# Substitutions at a nanobody interface with a fungal Tudor domain protein

## The starting interface

The starting design was a nanobody (VHH) modelled against a hypervirulence associated TUDOR domain-containing protein from Eurotiales. It sat mainly on the target's loops and a few strand residues, using both its own binding loops and its framework.

Target sequence, possibly one domain of the protein: MPAFQTGQRVTYKPVGGRESHTSESVGVIRDVSTHNTTMTGRMVEASQEEPRYEIENEHTRKRSAVKESNILGPAE

Starting design: QLQLVESGGGLVQAGGSLRLSCTASGSTYDMGWFRQGPGKEREFVAVILRSSGKTYYVDSVKGRFTISRDNAKNTLYLQMNSLKSEDTAVYYCAAIRSSYGRFNYWGKGTRVTVSS

The predicted pose of the binder on its target:
Amino acid sequence: MPAFQTGQRVTYKPVGGRESHTSESVGVIRDVSTHNTTMTGRMVEASQEEPRYEIENEHTRKRSAVKESNILGPAE
Amino acid sequence: QLQLVESGGGLVQAGGSLRLSCTASGSTYDMGWFRQGPGKEREFVAVILRSSGKTYYVDSVKGRFTISRDNAKNTLYLQMNSLKSEDTAVYYCAAIRSSYGRFNYWGKGTRVTVSS
Repeated sequence: MPAFQTGQRVTYKPVGGRESHTSESVGVIRDVSTHNTTMTGRMVEASQEEPRYEIENEHTRKRSAVKESNILGPAE
Repeated sequence: QLQLVESGGGLVQAGGSLRLSCTASGSTYDMGWFRQGPGKEREFVAVILRSSGKTYYVDSVKGRFTISRDNAKNTLYLQMNSLKSEDTAVYYCAAIRSSYGRFNYWGKGTRVTVSS
């Protein structure tokens, strides 16, 4: 079951995991999938155990398809 | 088999305060609180990161709720002040077991009802 829903503002890392040195970003979840689907024009794998999220960065407006582990928490 | 047990829910008047606790049966990584109001989807409320101790809150609770943890007791807390009727929900403790994991471990929830 996905922990996050479409419409939520979240803090996430578009590149790398929770412990990576990459920058945090803030975005809005635009799509959540629990089955293989297309996000950002690419096929992405997804399942109930590993949902996939399309997140729109609120500053750049670019979309990323990320795993749930890349989402740190709600946005402030 | 990590187990999470919440406590501290109850009935409280609007404007009041309540402190939720969640005891984990073993070590955790990041921990957080989620809630589900009547007829609504579950929403993220707050998280505390294990490595940095950084906290994040959903906008609707910022300034009113404080998440904290006591690693020696394996216990997560949520101090809820200035409660509003829209805070009425079942509150769930959730945990991540590793830095690459997701919220796979959930308590059964504790009910908070805020009367106006």

All structures and outcomes were computed rather than measured, with each substitution's effect inferred from how well the predicted interface was rated. Residues are numbered sequentially along each chain, not by an antibody scheme.

The binder's K54, K62 and R102 formed salt bridges with target E24, E76 and E68, respectively, and its D30 paired with target R18. Binder Y29, S51 and S99 gathered around target E19. The binder's F34, F44, V47, Y56 and F103 covered a less polar surface made up of target A3, F4, T11, G73 and P74.

## The framework face and target E19 and E24

The first candidate carried V47R+K54N. Binder V47 had rested against target G73, and K54 had paired with target E24. Predicted affinity was lower than for the starting design, and the candidate could not be placed reliably on the target. A long, charged side chain at a close nonpolar contact may have been responsible, as may the removal of the lysine's charge.

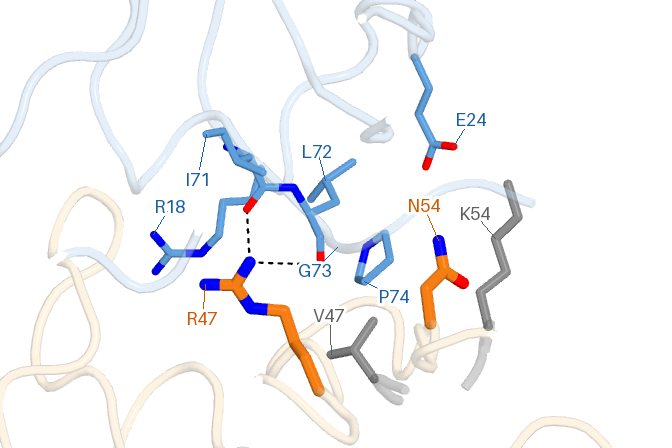
V47R+K54N near target E24, G73 and P74, with old side chains in gray, new ones in orange and target residues in blue. In every panel, a dashed line is a polar contact in that particular model; the text counts only contacts that most of the models share.

K54R changed only the lysine that bridged to target E24. The calculation disfavored it and left the arginine's contacts uncertain. Since the positive charge was kept, the length or shape of lysine may also have mattered here.

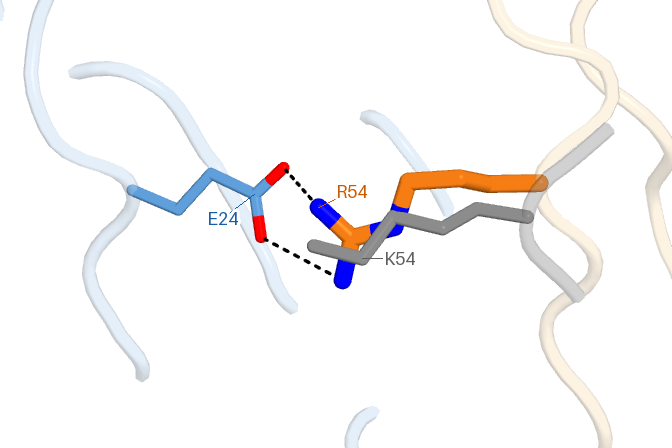
K54R beside target E24.

Y29R replaced a tyrosine that lay against target E19 and hydrogen-bonded to it. The result was a predicted loss, with no dependable binding geometry. Arginine can pair with glutamate, but its flexible chain may have been a poor replacement for a rigid ring that offered both a packing surface and a hydroxyl.

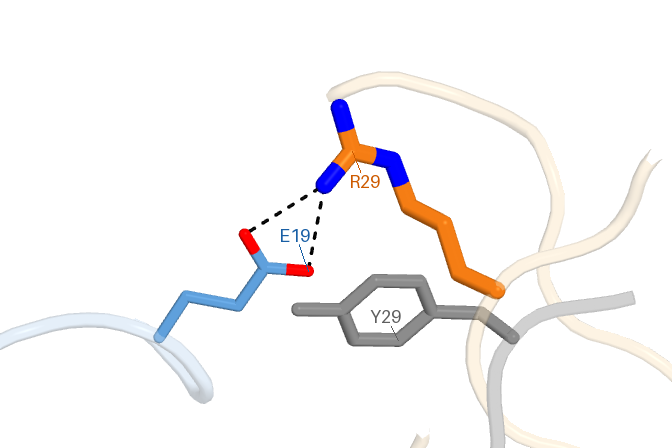
Y29R beside target E19.

## The binding loops and the target's glutamates

S99D+R102H altered two residues in the binder's third binding loop. S99 had touched target E19. R102 had hydrogen-bonded to the backbone of target M1 and E49, packed against target E49, P51 and E68, and formed a salt bridge with that last glutamate. The pair was predicted to destabilize the complex, and the new contacts were unresolved. Both substitutions made the loop less positive, which probably suited its acidic surroundings poorly.

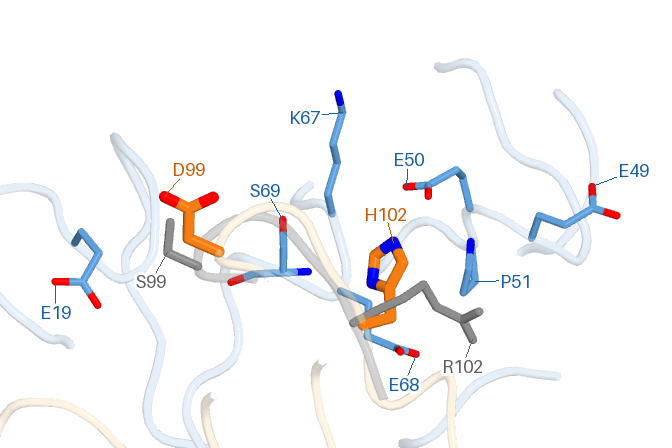
S99D+R102H overlaid on the earlier pose, near target E19, E49, P51 and E68.

In S51K+K54Y, the binder exchanged a serine that hydrogen-bonded to target E19 and the lysine that paired with target E24. Predicted affinity fell, and no clear orientation emerged. A lysine at position 51 apparently did not make up for the one removed at 54, although its bulk could have carried a separate cost.

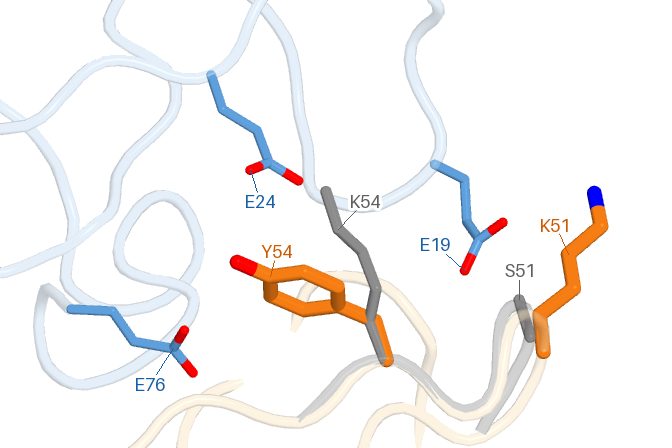
S51K+K54Y overlaid on the earlier pose, with target E19, E24 and E76.

R102S changed just the arginine that linked target E68 to the backbone of target M1 and E49. This substitution was disfavored, leaving the binder's placement in doubt. Serine is short and neutral, so it was unlikely to span partners that arginine reached with its long chain and several hydrogen-bond donors.

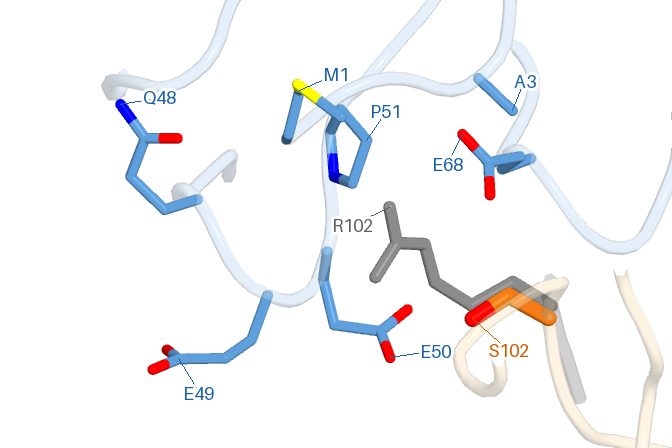
R102S overlaid on the earlier pose, among target M1, E49, P51 and E68.

S99Y+R102L replaced the same arginine together with the serine next to target E19. A predicted loss followed, without a trustworthy model of the contacts. Leucine can pack, but its side chain forms neither hydrogen bonds nor salt bridges, which may explain the result. The tyrosine's contribution could not be separated.

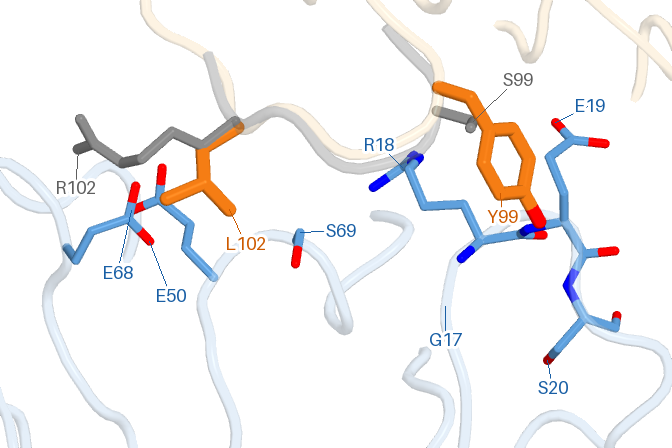
S99Y+R102L overlaid on the earlier pose, near target R18, E19 and E68.

K54L+G101L put leucines in place of the binder's partner for target E24 and a glycine that only grazed target S69. Predicted affinity was lower, and neither leucine could be located with confidence. Removing the charge was one plausible cause, and restricting the backbone freedom that glycine gives a loop was another.

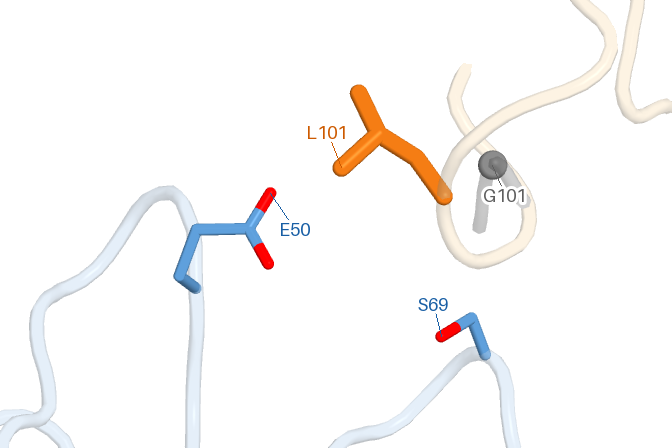
G101L overlaid on the earlier pose, beside target E50 and S69.

## Target R18 and the strand surface

I96S+S99E changed the binder residues that lay against target R18 and E19, respectively. The calculation disfavored the pair and did not settle on a binding mode. Serine offered less nonpolar surface to the arginine, while the new glutamate may have been repelled by target E19.

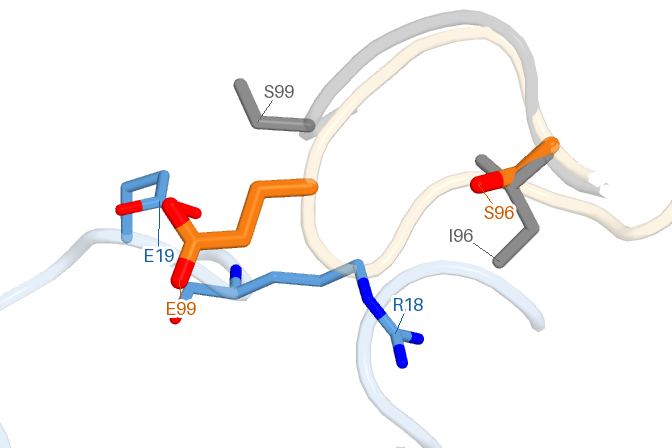
I96S+S99E overlaid on the earlier pose, with target R18 and E19.

D30Y replaced the aspartate that packed against target R18 and formed a salt bridge with it. It was predicted to destabilize the complex, and the tyrosine's position remained uncertain. An aromatic ring can stack on arginine, but a negative charge seemed more useful at this site.

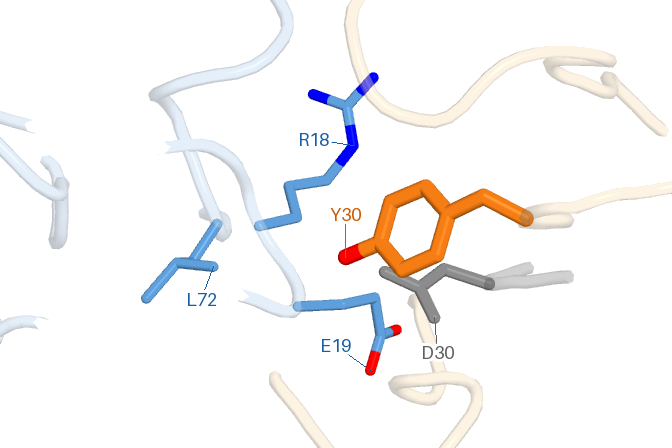
D30Y near target R18, E19 and L72.

T55K+I96T involved a threonine in marginal contact with target E76 and the isoleucine against target R18. This was a predicted loss, so the starting design remained the best design so far. The model was too uncertain to show whether the lysine reached target E76. Threonine at 96, like serine, may have been too small and polar, though neither was tried alone.

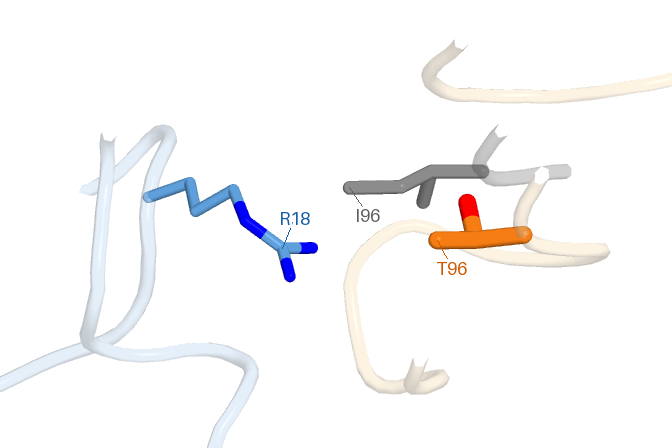
I96T beside target R18.

Y56L+I96L combined another substitution of that isoleucine with one at binder Y56, which had packed against target T11, P74 and E76 and hydrogen-bonded to target E24. Predicted affinity was far higher, and both substitutions were carried forward in the new best design so far. L56 lay against target T11, L72 and P74, while L96 kept the contact with target R18. The tyrosine's hydrogen bond disappeared, as did the one between binder S51 and target E19.

A compact aliphatic side chain may have fitted the strand surface better than tyrosine, or leucine's different branching may have helped at 96. The contacts alone did not explain so large a gain, and neither substitution could be credited separately.

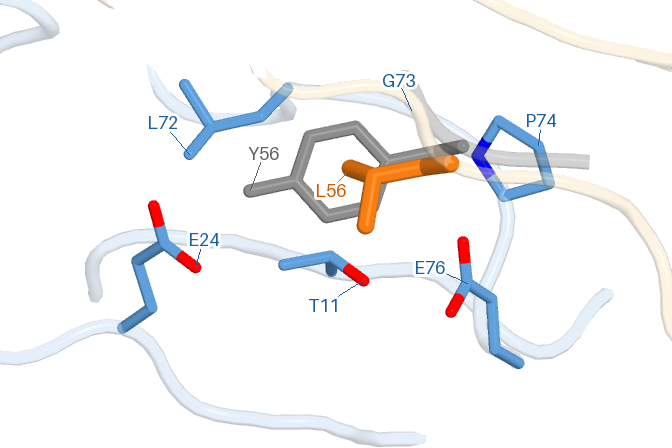
Y56L with target T11, E24, L72, P74 and E76.

## Target P74 and the salt bridges

V47A+R102K was made in this double-leucine design, where V47 rested on target P74 and R102 retained its network with target M1, E49, P51 and E68. The predicted loss was large, and no reliable arrangement was found. Alanine may have left a gap over the proline. Lysine kept the charge but lacked arginine's broad, flat group for bonding to several partners at once.

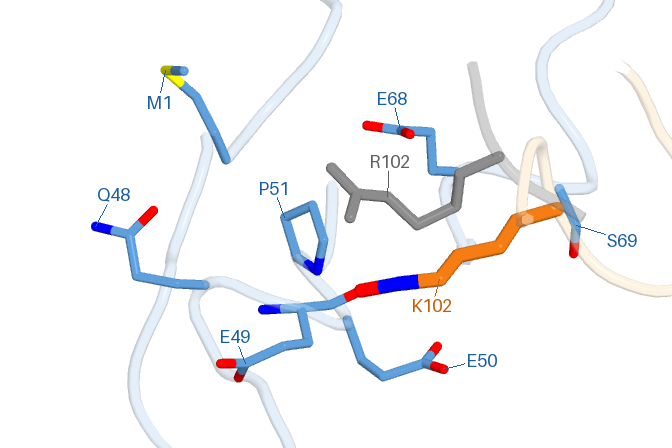
R102K among target M1, E49, P51 and E68.

V47F changed only the valine against target P74. Predicted affinity was far lower than for the best design so far, and the ring's contacts could not be established. Phenylalanine kept the site nonpolar, so crowding was a likely explanation.

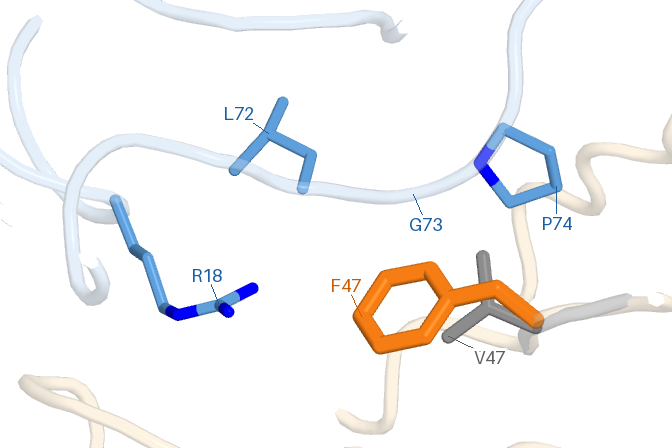
V47F overlaid on the earlier pose, near target L72, G73 and P74.

D30N converted the aspartate paired with target R18 into its neutral amide. The calculation strongly disfavored this candidate and gave it no well-defined position. Because asparagine is nearly the same size, the result pointed to the negative charge as the important feature.

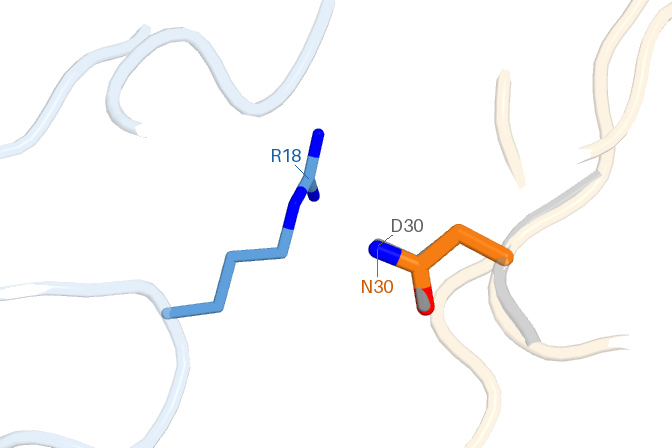
D30N overlaid on the earlier pose, beside target R18.

## The target's amino terminus, R18 and short helix

V47I+F103Y slightly enlarged two binder side chains, the valine on target P74 and the phenylalanine on target F4. The pair was predicted to destabilize the complex greatly, and the new packing was undetermined. An extra carbon at 47 may have been too much for a snug site, or the hydroxyl at 103 may have lacked a partner.

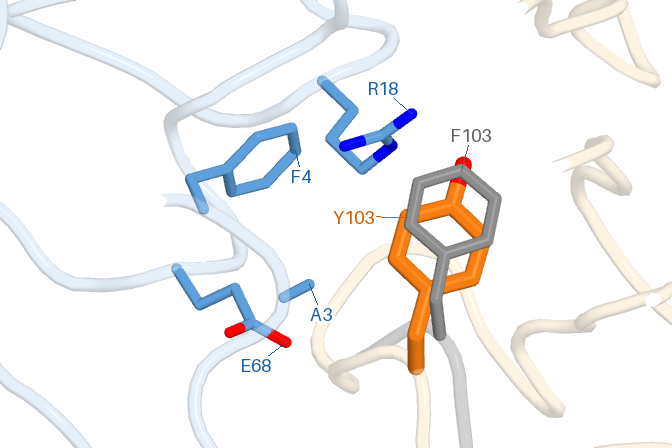
F103Y near target A3, F4, R18 and E68.

D30W placed a bulky indole where aspartate had formed the salt bridge with target R18. Predicted affinity dropped sharply, with no credible geometry to inspect. As with tyrosine and asparagine at this position, the missing charge was the simplest interpretation.

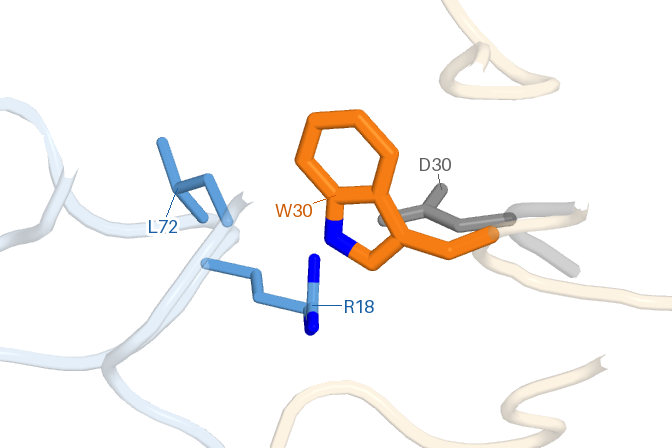
D30W overlaid on the earlier pose, with target R18 and L72.

Y100P+R102K replaced a tyrosine that only brushed target S69 and the arginine that engaged target E68 and the backbone of target M1 and E49. A large predicted loss resulted, and the loop's contacts were unclear. Proline may have distorted the loop, and lysine may have been unable to maintain the arginine's hydrogen bonds. R102K was never tried alone, so its share was unknown.

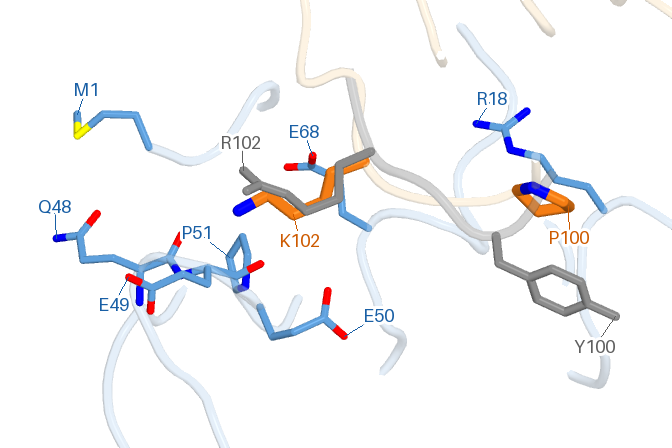
Y100P+R102K overlaid on the earlier pose, near target M1, R18, E49 and E68.

F103W enlarged the aromatic side chain that lay against target F4. It gave a predicted gain and was retained. W103 kept that contact, extended its packing to target A3 and E68, and hydrogen-bonded to target E68 through its own backbone. The broader ring probably filled more of the space between the target's amino-terminal segment and its short helix.

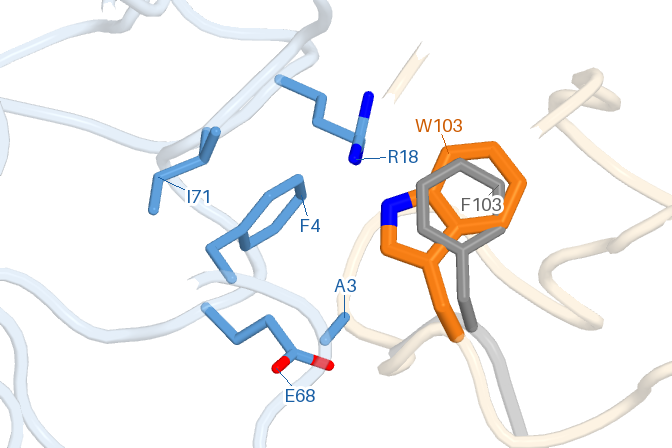
F103W with target A3, F4, E68 and I71.

## The whole interface

The best design overall carried Y56L+I96L+F103W. Its predicted affinity was far higher than that of the starting design, although the interface was modelled with only moderate confidence.

Final design: QLQLVESGGGLVQAGGSLRLSCTASGSTYDMGWFRQGPGKEREFVAVILRSSGKTLYVDSVKGRFTISRDNAKNTLYLQMNSLKSEDTAVYYCAALRSSYGRWNYWGKGTRVTVSS

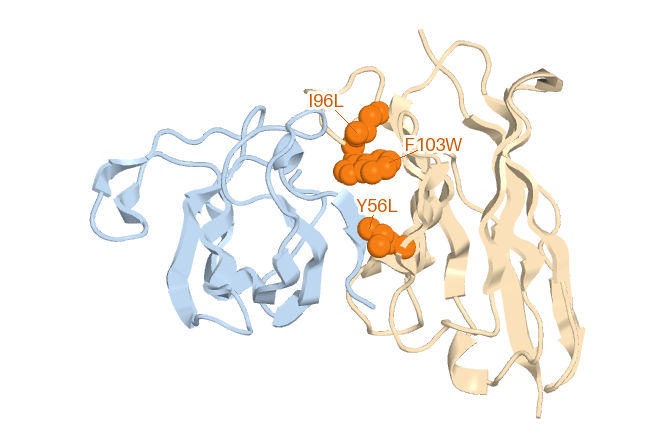
The final complex, with the target in pale blue, the binder in pale orange and the side chains changed by Y56L+I96L+F103W as orange spheres.

The predictions favored a binder that met this target's charges with particular side chains: aspartate at 30 for target R18, lysine at 54 for target E24, and arginine at 102 for target E68 and the nearby backbone. Tyrosine was preferred to arginine at 29, opposite target E19. Each of these preferences was supported by a single substitution.

For packing, the calculation favored valine at binder position 47 over target P74, and tryptophan at 103 against target A3, F4 and E68. Leucines at 56 and 96, facing the target's strand surface and R18, were favored as a pair.

The changes to avoid, on these predictions, were neutralizing the binder's salt-bridge residues, exchanging its K54 for arginine and placing a large ring at 47. Small polar residues at 96 and acidic ones at 99 also appeared unfavorable, with less certainty because they were tried only in combination.